Recognition of a TusA family sulfurtransferase by an antibody Fv

A site that mixes exposed hydrocarbon with charged and polar groups poses a double problem: a binder must cover the first without stripping water from the second and leaving them unpartnered. This sulfurtransferase TusA family protein from Thermoproteaceae presents such a site, spread over helices and loops.

Target sequence: MRIVARYSFSRDDSCHKMGLRHPAYILMEHLQRLAPGEAVEAATDDADWALTIETIAKAAGFKVEKRAEGPVAVLLIQKIL

Starting Fv: VH: QVQLQESGPGLVKPSETLSLTCTVSGFSVSSGDKHWVRQAPGKGLEWLGVIGSDGRKYYNTPFTSRLTISVDTSKNQFSLKLSSVTAADTAVYYCARSASGVIEHWGQGTLVTVSS VL: EIVLTQSPDFQSVTPKEKVTITCRASQSIIFFLHWYQQKPDQSPKLLIKHALIRLSGIPSRFSGSGSGTDFTLTINSLEAEDAATYYCQQSALEPWTFGQGTKLEIK

Predicted complex (target, then binder):
């Protein structure tokens, strides 16, 4: 397993800013480009985003492992095949 | 339990400024993204604009010259001003709050009629 | 600007039937598509967020599917209380936009 990127964001981040995209959107685009055996890691204190990312990634066929580091959920999202 | 409630005049004369206030409870108005959405009678929903937790604003293209969204943290409120109104601005106006990329909480809506 | 086109605009349906409403985006919005229900004289109510996730308290007969540009809201066995107007909405790019709406009525 190779972690090729790490994303972090908080529940205080705006979903969109002029000229910038929210890290969750960038993460979701990155998942579409993962090769088998590659993974990305996401860290957030936003429980709603954490649930959203986990649910969508699983529905898209990725393996998701979740752990807590204090108030922060850490998601490891891996493309298996 | 986030709650939003619109208040303001229900009747505005043409060419004047429509002014509405949204009172928020359950969260600080400085958190999350604050939106205004309207719906003309019998029509669909139209997104007007947003003010973010960082104070950044974005107004939908038709409204960039007429719309102002602002926040009053001391009163836990945010507001809408729409200048130079016409009959086409008659609508139910909703305030709303989004978090995590989606609007989950809406006010009840208030009808504003633009008429002589 | 991302245009959302719903289909159909209107449908008259019999209770217990399966209802399918589609939403097509003018460019990819990945999963940043949400479904709202609006009954007369009420605020919109969020049903499905991020294309797939049904909110707590929403009946299991509602489901969302799709990604990219093509999305579907399904009501698996229509109840009389489901007569309403349904809107899709995208949050991928400002300005946020709504579909034109789909009105469901009971036959």
């Amino acid at each position: 397993m190779r972690i090729v990127a790490r994303y972090s964001f908080s529940r205080d981040d705006s979903c969109h800013k002029m000229g910038l995209r929210h890290p969750a959107y960038i993460l979701m685009e990155h998942l579409q480009r993962l090769a088998p055996g590659e993974a990305v890691e996401a860290a957030t204190d936003d429980a709603d985003w954490a649930l959203t990312i986990e649910t969508i990634a699983k529905a898209a066929g990725f393996k998701v492992e979740k752990r807590a580091e204090g108030p922060v959920a850490v998601l490891l999202i891996q493309k298996i095949l | 339990q986030v709650q939003l409630q619109e208040s303001g005049p229900g009747l505005v004369k043409p060419s004047e400024t429509l002014s509405l206030t949204c009172t928020v409870s359950g969260f600080s108005v400085s958190s999350g993204d604050k939106h205004w959405v309207r719906q003309a009678p019998g029509k669909g929903l139209e997104w007007l604009g947003v003010i973010g937790s960082d104070g950044r604003k974005y107004y939908n293209t038709p409204f960039t010259s007429r719309l102002t969204i602002s926040v009053d943290t001391s009163k836990n409120q945010f507001s809408l001003k729409l200048s130079s109104v016409t009959a086409a601005d008659t609508a139910v106006y909703y305030c709303a709050r989004s978090a995590s990329g989606v609007i989950e909480h809406w006010g009840q809506g208030t009808l504003v009629t633009v008429s002589s | 600007e991302i245009v959302l086109t719903q289909s159909p605009d209107f449908q008259s349906v019999t209770p217990k039937e399966k209802v399918t409403i589609t939403c097509r985006a003018s460019q990819s919005i990945i999963f940043f598509l949400h479904w709202y229900q609006q009954k007369p004289d009420q605020s919109p109510k969020l049903l499905i967020k991020h294309a797939l996730i049904r909110l707590s308290g929403i009946p299991s007969r509602f489901s969302g599917s799709g990604s990219g540009t093509d999305f579907t809201l399904t009501i698996n066995s229509l109840e009389a209380e489901d007569a309403a107007t349904y809107y899709c909405q995208q949050s991928a790019l400002e300005p946020w936009t709504f579909g034109q709406g789909t009105k469901l009525e009971i036959k």

All structures and binding effects described here are computed rather than measured. Numbering is sequential along each chain and follows no antibody scheme. Binder residues are marked VH or VL, and unmarked residues belong to the target. Each variant is made from the template, the best design so far, which changes only where stated.

Together, the replacements VH Y58W, VL K49N and VL L52F reduce predicted affinity. In the template, VH Y58 of CDR-H2 rests against M18, while framework VL K49 and VL L52 of CDR-L2 only graze the target. The variant has no reliable bound structure, and no single replacement can be blamed.

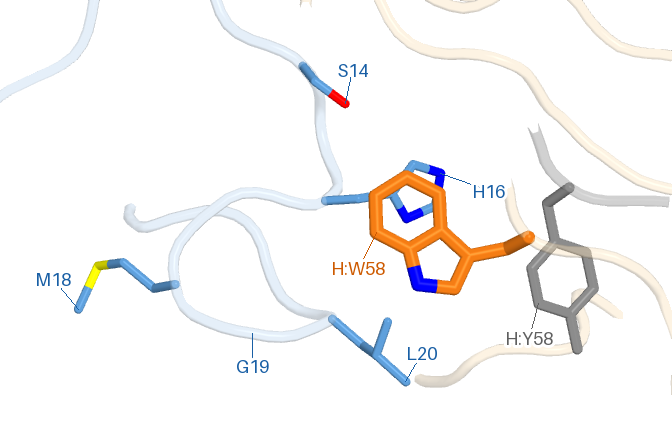
VH Y58W near H16, M18 and L20, with the old side chain gray, the new one orange and target residues blue. Each close-up shows one of several predicted models, with close polar atoms joined by dashes; only those that persist from model to model count as bonds in the text.

For predicted binding, VL F31M in CDR-L1 is inconsequential. Phenylalanine lies against I56, and methionine keeps that contact while also reaching M28. A flexible hydrophobic chain apparently serves about as well as the ring in this setting. The template retains phenylalanine.

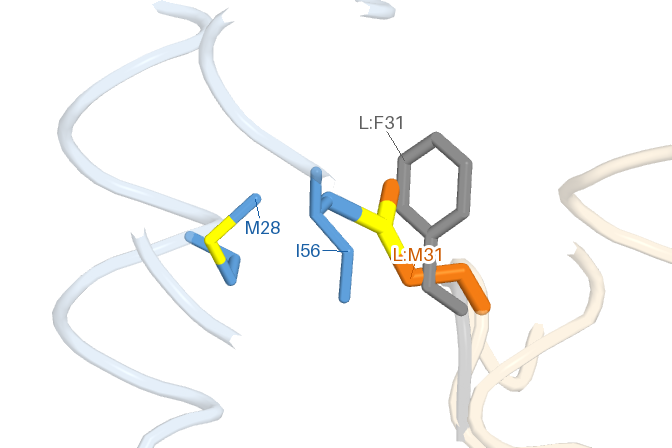
VL F31M with target residues M28 and I56.

Next to the template, the variant with VH S100Y, VL I53S and VL E94Q is predicted to bind worse. VH S100 in CDR-H3 hydrogen-bonds to D46 and touches W49, VL I53 in CDR-L2 covers T52 and T55, and VL E94 in CDR-L3 meets H16. Three separate contact regions change at once, and their new geometry is uncertain.

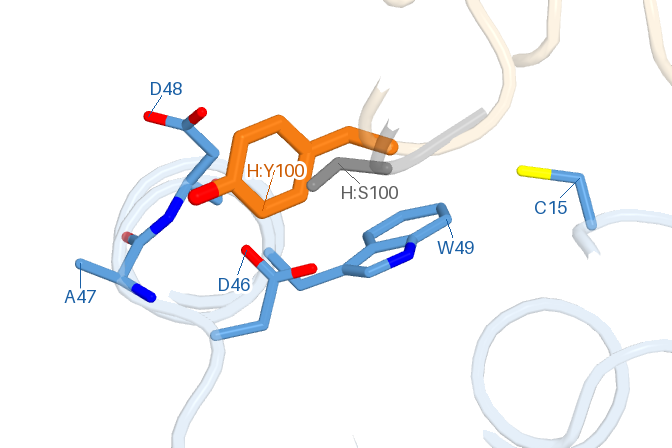
VH S100Y laid onto the template's pose, near D46, D48 and W49.

With VH S100W, VL F31Q and VL A92L, computed affinity decreases. Bulky groups replace the serine bonded to D46 and a CDR-L3 alanine that skims Y25, while a polar amide replaces the ring on I56. Crowding or lost hydrophobic contact could be responsible, but no dependable structure distinguishes them.

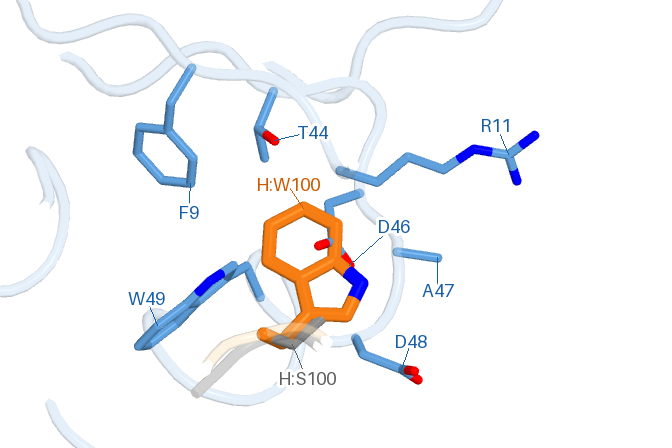
VH S100W laid onto the template's pose, near R11, D46, D48 and W49.

Modeled next are VH G52Y, VL I53L and VL A92S, which together appear to impair binding. VH G52 of CDR-H2 sits just within reach of S14, where a ring may not fit. The other replacements reshape the side chain on T52 and T55 and add a hydroxyl near Y25. Their separate effects are unresolved.

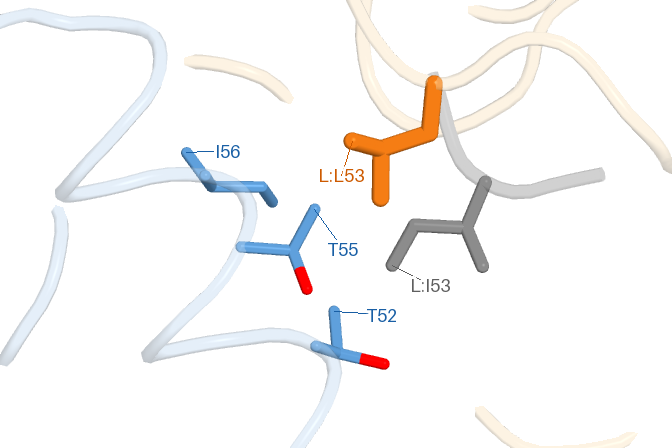
VL I53L with target residues T52, T55 and I56.

The binder with VL I30H is predicted to underperform the template. This CDR-L1 isoleucine lies against Y25 and E29. The more polar imidazole may replace that packing poorly in this particular template, although its position cannot be assigned with confidence.

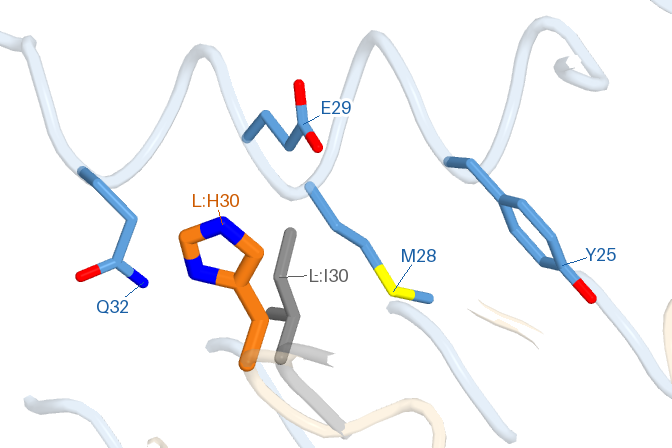
VL I30H among Y25, M28, E29 and Q32.

The combination of VL I30P, VL F32Y and VL I53L lowers predicted affinity. VL F32 of CDR-L1 occupies a hydrophobic patch formed by Y25, M28 and W49. Tyrosine might bury an unpartnered hydroxyl there, and proline might distort the loop, but neither idea can be checked without a trustworthy pose.

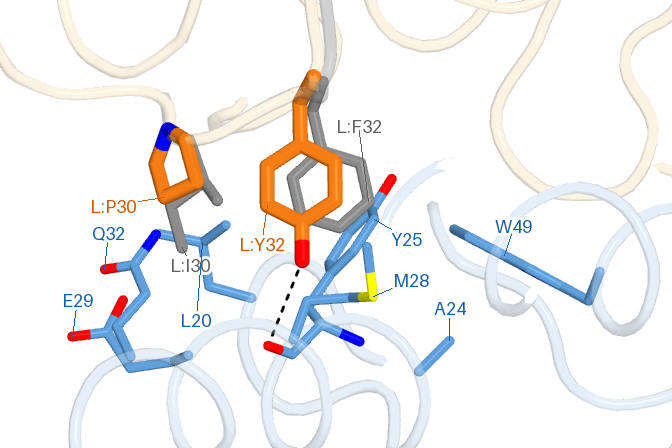
VL F32Y and VL I30P near Y25, M28, E29 and W49.

For modeled binding, VL I53T is harmful. Threonine keeps the branching of isoleucine but is shorter and more polar. Its contacts are uncertain, though the result suggests that T52 and T55, which carry methyl groups as well as hydroxyls, prefer a hydrocarbon partner.

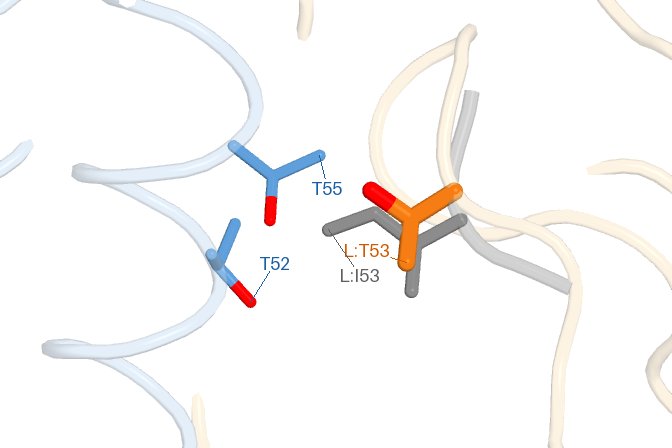
VL I53T beside T52 and T55.

Compared with the template, the VL F32S variant is expected to bind worse. Serine is too small to span Y25, M28 and W49 as phenylalanine does. No convincing complex emerges, and loss of that hydrophobic cover is the likely cause.

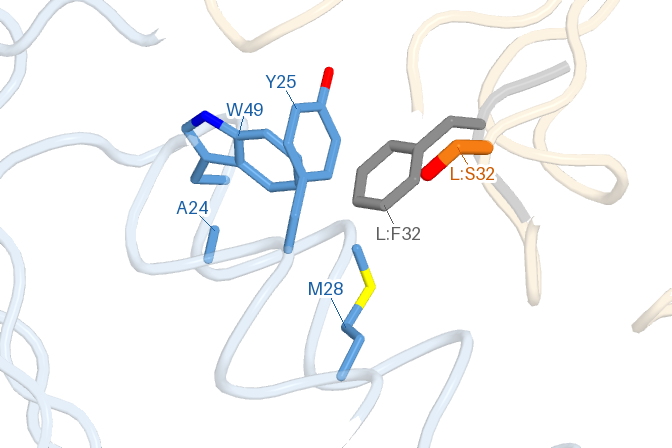
VL F32S with A24, Y25, M28 and W49.

With VH S100R, predicted affinity increases greatly. Where serine offers a hydrogen bond to D46, arginine forms salt bridges with both D46 and D48 and still lies against W49. Elsewhere, VL F32 gains contact with A24. Pairing with the two carboxylates seems to outweigh the nearby positive charge of R11. This variant becomes the template.

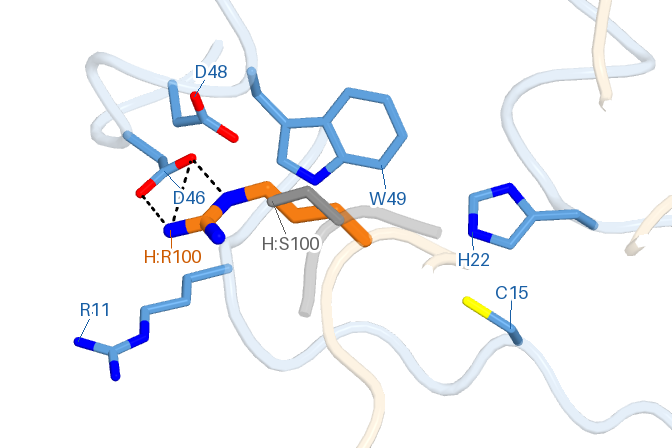
VH S100R among R11, D46, D48 and W49.

The next replacement modeled is VH R56G in CDR-H2, and it appears to enhance binding greatly. In the current template, this arginine hydrogen-bonds through its backbone to H16, which glycine only brushes. The gains lie elsewhere: VL F31 reaches A60, VL L93 meets L20, and VL A92 forms a main-chain hydrogen bond with H22. Removing the long, charged side chain may let the whole Fv settle more closely. The template now carries both VH R56G and VH S100R.

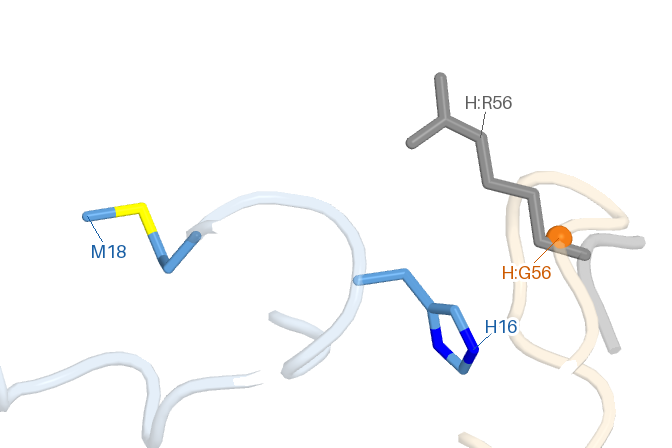
VH R56G near H16 and M18.

The binder with VH K57T roughly matches the template in predicted affinity. This CDR-H2 lysine makes only glancing contact with H16, whereas threonine bonds to it through the backbone. The new bond may merely repay the cost of displacing water, and the replacement is not kept.

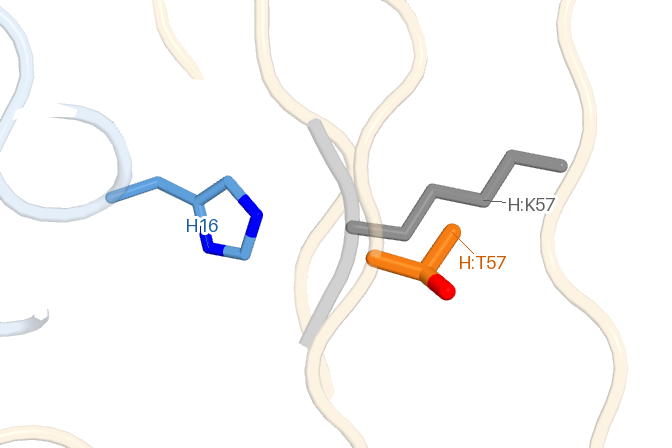
VH K57T beside H16.

The VH A99L replacement in CDR-H3 sharply reduces predicted affinity. Leucine presses against R11, which alanine scarcely reaches. VL H50 of CDR-L2 trades its packing against H22 for I56, and both the VL A92 bond to H22 and the VL L93 contact with L20 disappear. In this variant, a local gain seems to compromise the fit of the other chain.

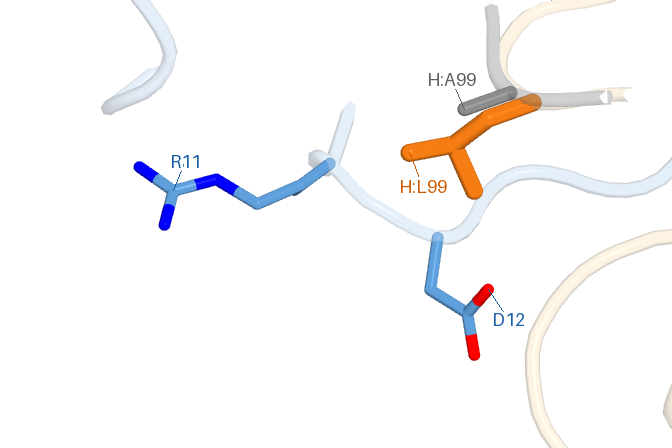
VH A99L near R11 and D12.

For computed binding, VL F31Y is very harmful. Phenylalanine by now covers M28, I56, A59 and A60, and tyrosine loses A59. Although neighboring residues gain some packing, VL F32 and VL H50 lose their contacts with H22, including a hydrogen bond. The added hydroxyl appears ill suited to this nonpolar patch.

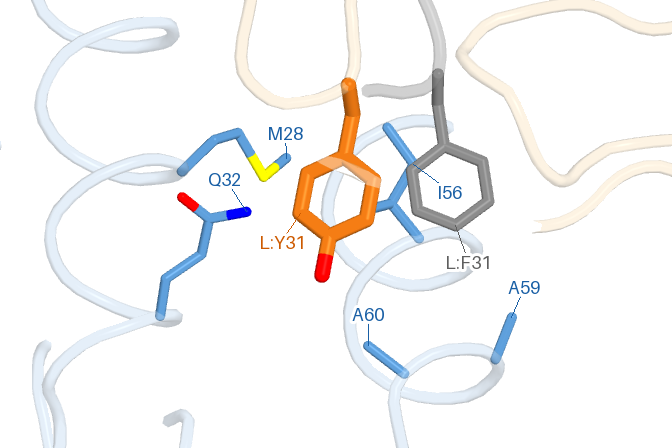
VL F31Y with M28, I56, A59 and A60.

Next to the template, the VL F31T variant is predicted to bind far worse. Threonine hardly reaches M28 and I56 and leaves both alanines uncovered. The Fv shifts, gaining some VL contacts but losing VH packing against R11, S14 and L20. A large nonpolar side chain here probably helps orient the whole binder.

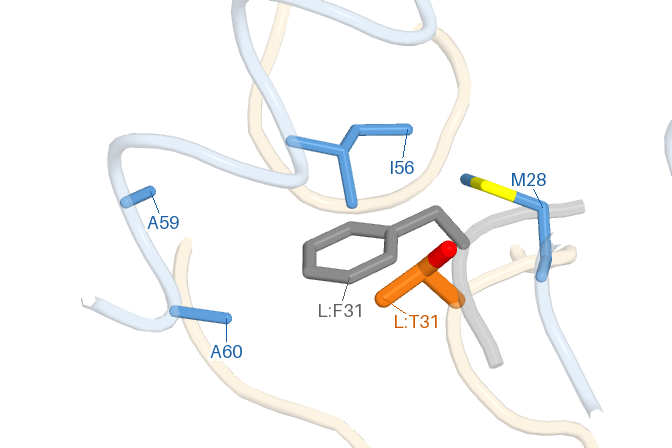
VL F31T with M28, I56, A59 and A60.

With VH A99L, VL I30H and VL E94L together, predicted affinity increases, and this variant becomes the template. VL H30 keeps the packing against Y25 and M28 and adds a hydrogen bond to E29. VL L94 gives up glutamate's contacts with H16 but retains those with C15 and L20, including the main-chain bond to L20. VH L99 now only skims R11 and D12. Elsewhere, VH V50 takes over from VL W96 against C15, and VH R100 stops packing against R11 and gains a backbone hydrogen bond to H22. Two of these replacements are unfavorable alone, VL I30H in an earlier template, so their effects seem to depend on context. VL E94L is never tested alone and cannot be given the credit.

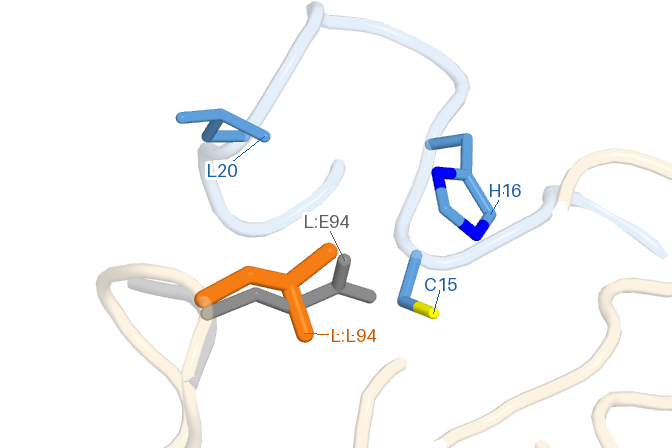
VL E94L near C15, H16 and L20.

The best design overall thus carries VH R56G, VH A99L, VH S100R, VL I30H and VL E94L. It is predicted to bind far better than the starting Fv, and its interface is modeled with confidence.

Final Fv: VH: QVQLQESGPGLVKPSETLSLTCTVSGFSVSSGDKHWVRQAPGKGLEWLGVIGSDGGKYYNTPFTSRLTISVDTSKNQFSLKLSSVTAADTAVYYCARSLRGVIEHWGQGTLVTVSS VL: EIVLTQSPDFQSVTPKEKVTITCRASQSIHFFLHWYQQKPDQSPKLLIKHALIRLSGIPSRFSGSGSGTDFTLTINSLEAEDAATYYCQQSALLPWTFGQGTKLEIK

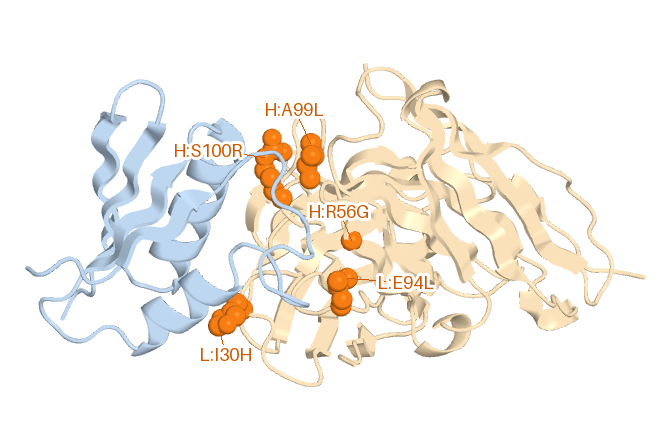
The final complex, with the target pale blue, the binder pale orange and side chains that differ from the start as orange spheres.

For this target, the predictions favor a positive charge facing D46 and D48, supplied by arginine at VH 100 and supported by a salt bridge from VL K49 to D48. On the helices they favor nonpolar cover: phenylalanines at VL 31 and VL 32, and isoleucine at VL 53. Along the loop from D12 to H22, the favored design uses hydrogen bonds from VH D33, VH D54, VL H50 and the CDR-L3 backbone, with leucines against L20 and glycine rather than arginine at VH 56.

The predictions argue against small polar side chains at VL 31, VL 32 and VL 53, and against even an added hydroxyl on the ring at VL 31. Aromatic residues at VH 100 look unpromising, although they appear only in combinations. Leucine at VH 99 and histidine at VL 30 are favored only as a set with leucine at VL 94.